# Substitutions in a minibinder for the ACT domain-containing protein ACR

The target is the ACT domain-containing protein ACR from Mesangiospermae.

Target sequence: MFHFSLLVVESADRPGLLVDLVKIIADINITVQSGEFDTEGLLAKAKFHVSYRGKPLIKALQQVLANSLRYFLRRPTTEDASF

Starting binder sequence: DPDNSPFRLFILHLANLSEEEREEYVEEAAAGAGDNPEAKREVREAYEEFAERVLAIKADDSLSLEEKERRFRRAFERYLDDLQRILSEAEAQQ

Predicted starting complex, target first:
Amino acid sequence: MFHFSLLVVESADRPGLLVDLVKIIADINITVQSGEFDTEGLLAKAKFHVSYRGKPLIKALQQVLANSLRYFLRRPTTEDASF
Amino acid sequence: DPDNSPFRLFILHLANLSEEEREEYVEEAAAGAGDNPEAKREVREAYEEFAERVLAIKADDSLSLEEKERRFRRAFERYLDDLQRILSEAEAQQ
């Protein structure tokens, strides 16, 4: 608990959004203590209490991780076929 | 489709940002350092190393799907470690 930071990810809501987030976070070597997920209109907001290698993420890195996820969550799924 | 796990797609998408998206992403990633051109340059370099590594892993036909996933994970961990160092150092200079 003392070693956890709050990761907040906001994105346009869509089917499968939460499942995608949970699966990505589970595969990242980031420990998740707890999470909340809320929707309001067309927007979704996910909050995760996380740590990285037993330490809290600094605020700047929390923002980078949230932005990295947001870029993925917003993109058209047609790009998946090119990989 | 086993080749299209959300994690794999996340990593590949992040590594394949367009030039425009990369500039925006690097600017946002360095924002925590304030107006700090050196931190921004180091963030860009860390991102470019990550992206190069991911694309090399993707292109390596000798690797199984599971081995690629492990290497993607390690590449992302190295990227996060680099960013934490860069941004912590820049924050201390403020």

All structures and binding effects here are computational predictions, not experimental measurements.

1. Carrying D81G and E91L, the binder forms a predicted interaction that roughly matches that of the starting design, which remains the working design. In binder helix 4, glycine gives up a hydrogen bond to target Y52 and a salt bridge to target R53, while position 91 makes no steady contact as either residue. These polar bonds appear dispensable, perhaps because water can replace them.

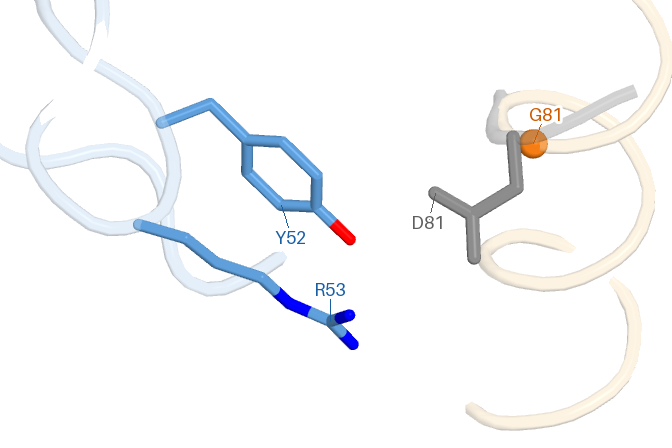
D81G beside target Y52 and R53, with the old side chain gray, the new one orange and target residues blue. Only one of the repeated predictions is pictured each time, with dashes for its possible hydrogen bonds; the text follows the consensus of the predictions, so the two can differ.

2. The A33V, E69F, Q84E variant is predicted to bind better and becomes the working design. In helix 4, F69 rests against target D27, replacing a glutamate whose like charge probably repelled it. E84 keeps the contact with target L61, and V33 in helix 2 grazes target A60. Relief of repulsion is a plausible explanation, though no substitution is tested alone.

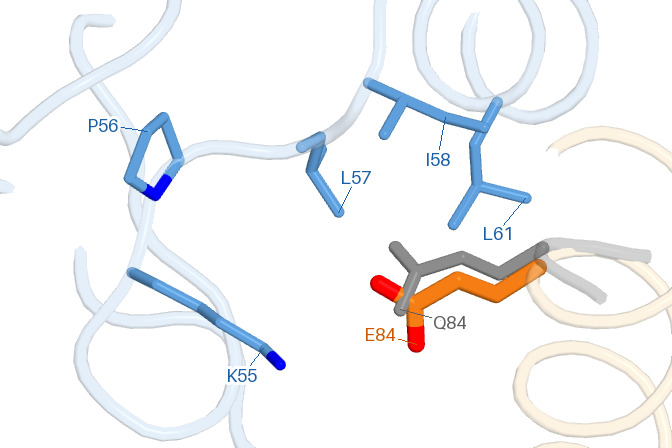
Q84E with target K55, L57, I58 and L61.

3. With F10Y, Y25F, R73A and E91N applied, predicted binding is greatly reduced, and the variant is dropped. F10 in helix 1 lay among target I24, S68, L69 and F72; in a shifted pose, tyrosine meets target V64, N67 and S68 instead. Its hydroxyl may suit that largely nonpolar site poorly. F25 in helix 2 also loses a hydrogen bond to target S68, and A73 in helix 4 leaves target D27.

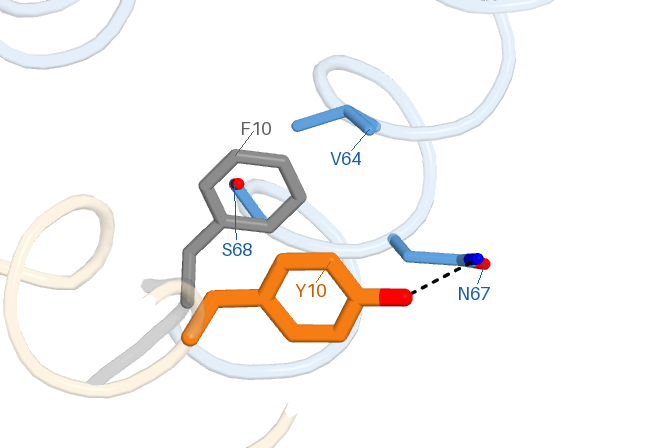
F10Y with target V64, N67 and S68, the old binder laid onto the new pose.

4. Carrying E77K and E84R, the binder forms a far weaker modelled interaction, so neither is kept. Both helix 4 positions retain their partners, target N29 and L61 respectively, and K77 adds target I28. The likelier difficulty is electrostatic, since two acids become bases near the target's positive R53 and K55.

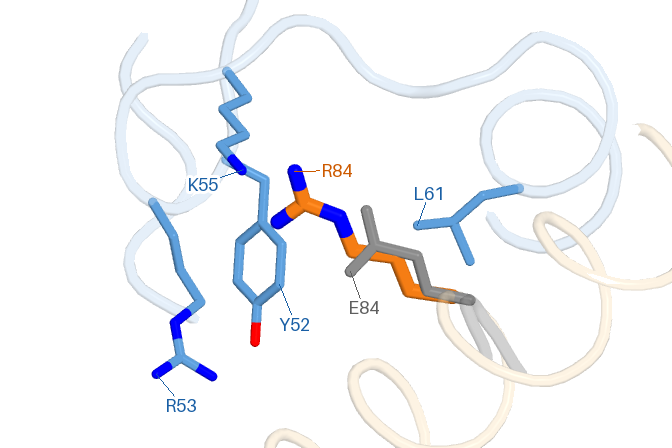
E84R with target Y52, R53, K55 and L61.

5. The E77I, S88E variant is computed to bind worse than the working design and is set aside. In helix 4, isoleucine still touches target N29 but cannot hydrogen-bond to it, while E88 brings a charge against the nonpolar target I58. Either mismatch could contribute.

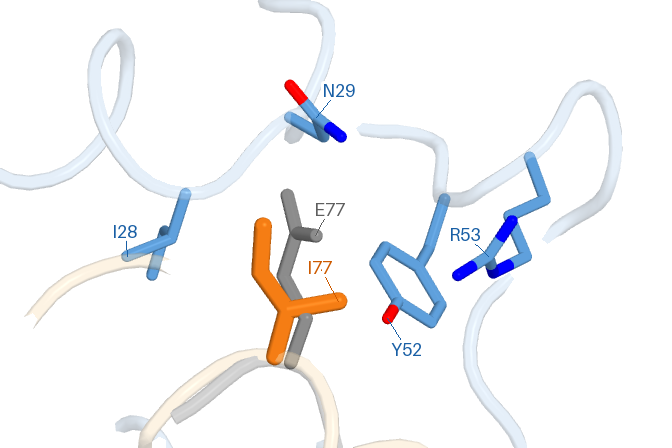
E77I with target I28, N29, Y52 and R53.

6. With P6V, L80F, L83K and E91R applied, binding is predicted to fall sharply, and the working design stands. The binder adopts a different pose, with V6 in helix 1 leaving target D20 and K23 for S68, L69 and F72. In helix 4, F80 reaches target Y52, R53 and K55, but K83 abandons target L61 and V64. A charge facing that hydrophobic patch may help drive the rearrangement.

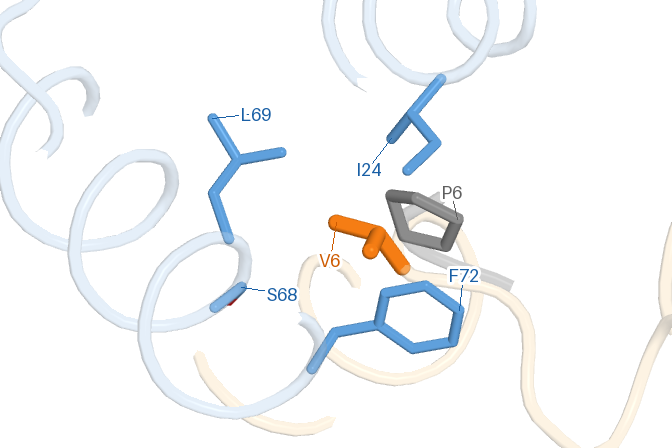
P6V with target I24, S68, L69 and F72, the old binder laid onto the new pose.

7. Carrying P6A and L12F, the binder has a far weaker predicted interaction, and both are discarded. In helix 1, P6 had fitted against target D20, K23 and I24, and L12 against target F83. The variant cannot be placed reliably, so its contacts offer no explanation.

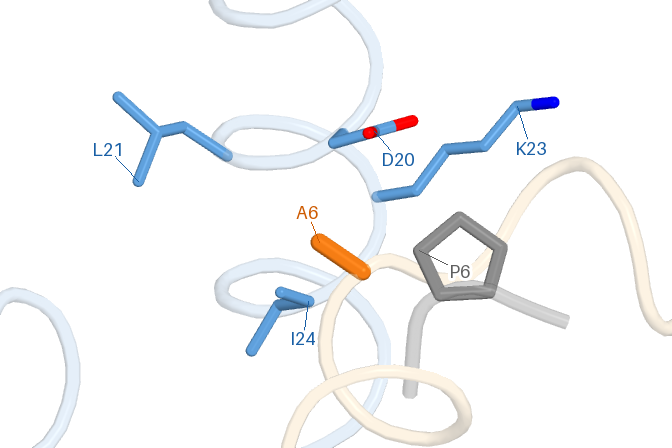
P6A with target D20, L21, K23 and I24, the variant laid onto the earlier pose.

8. The L17F, L87F variant is predicted to bind better and becomes the working design. F17, in the loop after helix 1, keeps the contact with target Y71. In helix 4, L87 reached only target A60, whereas phenylalanine also covers I58, L61 and V64. Burying more of this hydrophobic surface probably contributes, although the two substitutions are not separated.

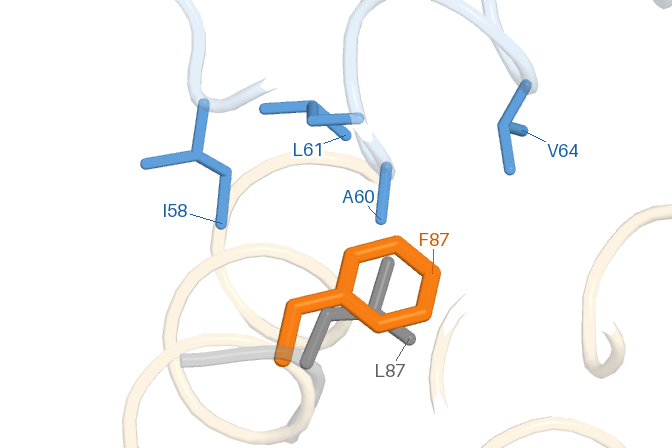
L87F with target I58, A60, L61 and V64.

9. With F7E, F76H, E77L and E84K applied, predicted binding is greatly reduced, and none is retained. No reliable placement emerges, but the former contacts suggest several risks. Position 7 in helix 1 puts an acid beside target D27. In helix 4, position 76 becomes polar where it met target I28 and L65, and position 84 reverses the charge that paired with target K55.

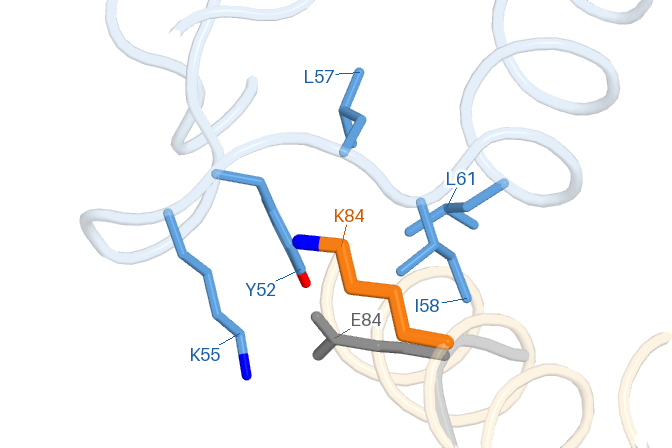
E84K with target Y52, K55 and L61, the variant laid onto the earlier pose.

10. Carrying F17Y and E77N, the binder forms a far weaker computed interaction, and the working design is unchanged. Loop residue 17 stays against target Y71. In helix 4, N77 replaces glancing contacts with hydrogen bonds to target I28, N29 and Y52, while binder H13 and N16 lose target E79 and F83. The contacts do not readily explain so large a decline, though a negative charge near target R53 is again removed.

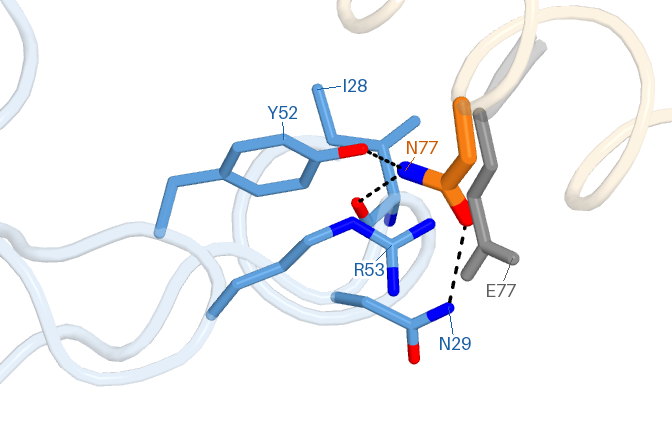
E77N with target I28, N29, Y52 and R53.

11. The R8M, G32E, F69M, D81E variant is predicted to bind worse and is dropped. M8 in helix 1 loses a hydrogen bond to the backbone of target F83, and E32 in helix 2 presses against target A60 and Q63. In helix 4, M69 leaves target D27, while E81 keeps the salt bridge to target R53 but not the bond to Y52. Since glycine was tolerated at 81, the other substitutions are likelier causes.

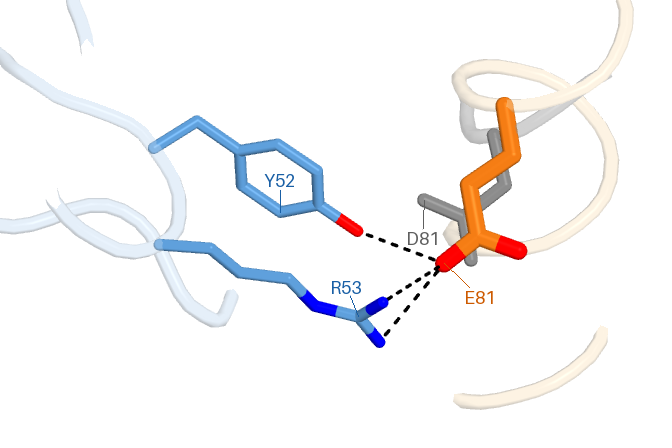
D81E with target Y52 and R53.

12. With F7Y, L9M and L14F applied, modelled binding is much reduced, so none goes forward. These helix 1 positions had touched the target at D27 and I28, at F72 and D80, and at S68, respectively. Larger or longer side chains may crowd this face, but without a dependable pose the cause remains uncertain.

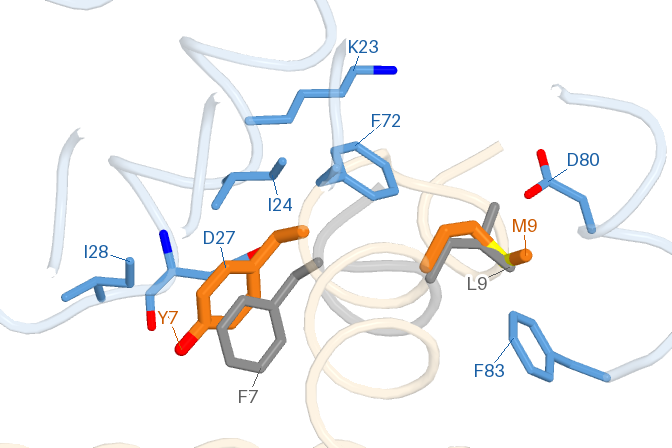
F7Y and L9M with target D27, I28, F72 and D80, the variant laid onto the earlier pose.

13. Carrying R8T, A29I and D81K, the binder has a far weaker predicted interaction, and the variant is discarded. T8 in helix 1 loses the backbone bond to target F83, and I29 in helix 2 leans more fully on target V64. In helix 4, K81 turns the salt bridge with target R53 into a like-charge encounter. Repulsion here may cost more than simply removing the acid.

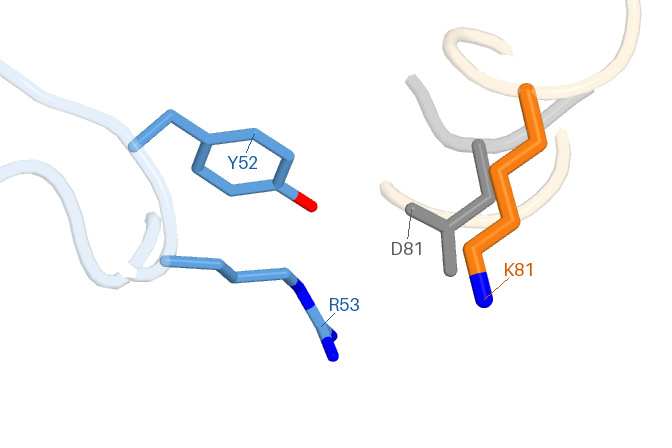
D81K with target Y52 and R53.

14. The F7R, E24P, F76Y, F87L variant is computed to bind far worse and is set aside. In helix 4, L87 retreats to target A60 alone, and Y76 loses target L65. R7 in helix 1 trades target I28 for K23 and I24, while P24 still skims target Y71 but may distort helix 2. Lost hydrophobic coverage is one likely contributor.

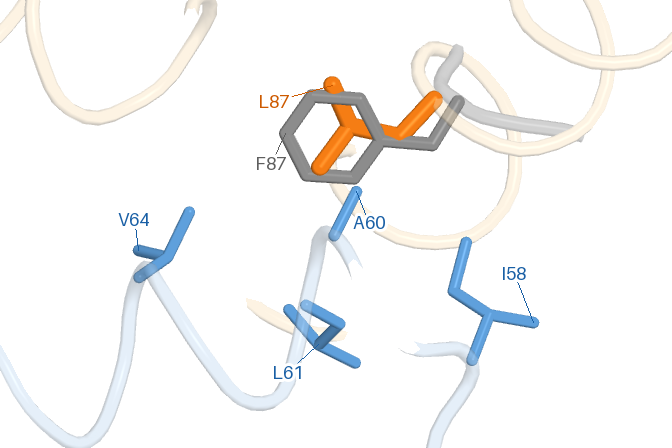
F87L with target I58, A60, L61 and V64.

15. With F7A, H13T, Y25F and L80F applied, predicted binding is enhanced, giving a new working design. In helix 4, F80 extends from target Y52 to I30, L57, L61 and L65, plausibly filling a hydrophobic pocket. This may offset losses in helix 1, where A7 releases target I28, and T13 gives up target Y71 and E79 but hydrogen-bonds to R75. F25 in helix 2 stays against target S68 and Y71 without its hydrogen bond. Y25F and L80F each appeared earlier in a much poorer variant, so the accompanying substitutions evidently matter.

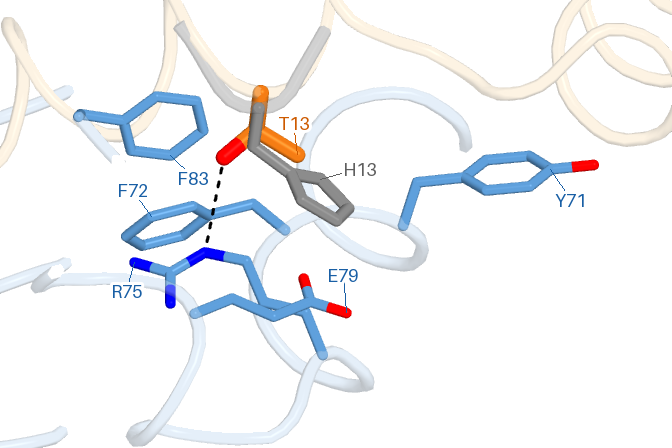
H13T with target Y71, F72, R75 and E79.

16. Carrying S5E, P6H and L12M, the binder forms a weaker predicted interaction, and none is kept. Loop residue E5 loses light contacts with target K23 and D27. In helix 1, H6 gains a hydrogen bond to target D20 but leaves K23, and M12 loses target F83. The new bond apparently does not repay the lost packing.

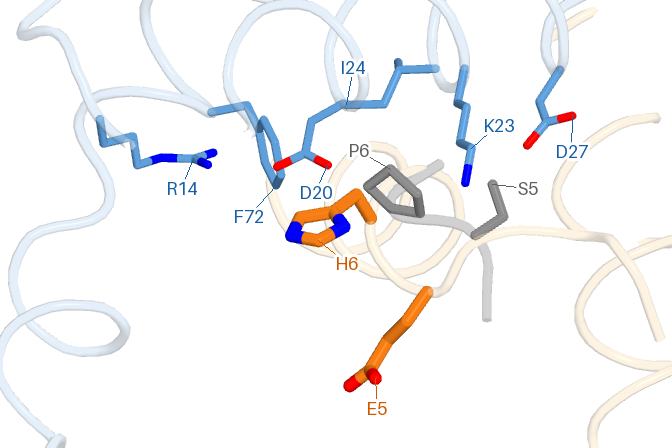
P6H and S5E with target D20, K23, I24 and D27.

The best design is variant 15, which has a confidently modelled interface and is predicted to bind far better than the start. It carries F7A, H13T, L17F, Y25F, A33V, E69F, L80F, Q84E and L87F.

Final binder sequence: DPDNSPARLFILTLANFSEEEREEFVEEAAAGVGDNPEAKREVREAYEEFAERVLAIKADDSLSLEEKFRRFRRAFERYFDDLERIFSEAEAQQ

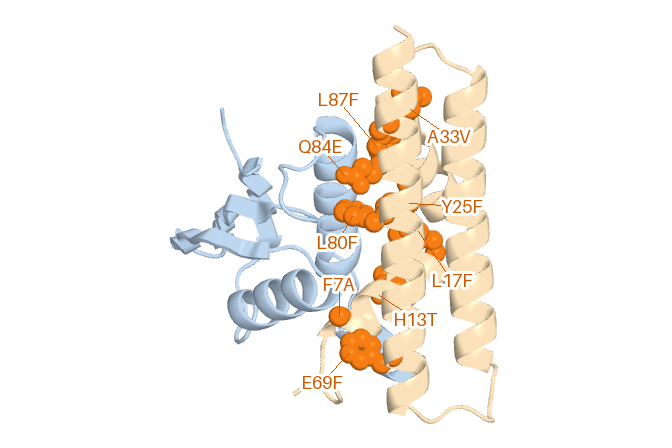
The final complex, with the target pale blue, the binder pale orange and side chains differing from the start as orange spheres.

The predictions favor broad hydrophobic coverage of this target, although the grouped substitutions leave individual credit uncertain. In binder helix 4, F80 and F87 cover the surface around target I30, Y52, I58, L61 and V64, supported by F76 and L83. In helix 1, F10 sits among target I24, L69 and F72, flanked by P6, L9 and L12, while binder F17 and F25 meet target Y71.

Around this core, the predictions favor acids at binder positions 77 and 84, near target R53 and K55, and an uncharged residue at 69, beside target D27. The acid at binder position 81 appears optional. They disfavor positive charges at 77, 81 and 84, more polar side chains at 10, 76 and 83, and replacement of P6 or L12. Extra hydrogen bonds alone are no assurance of better predicted binding.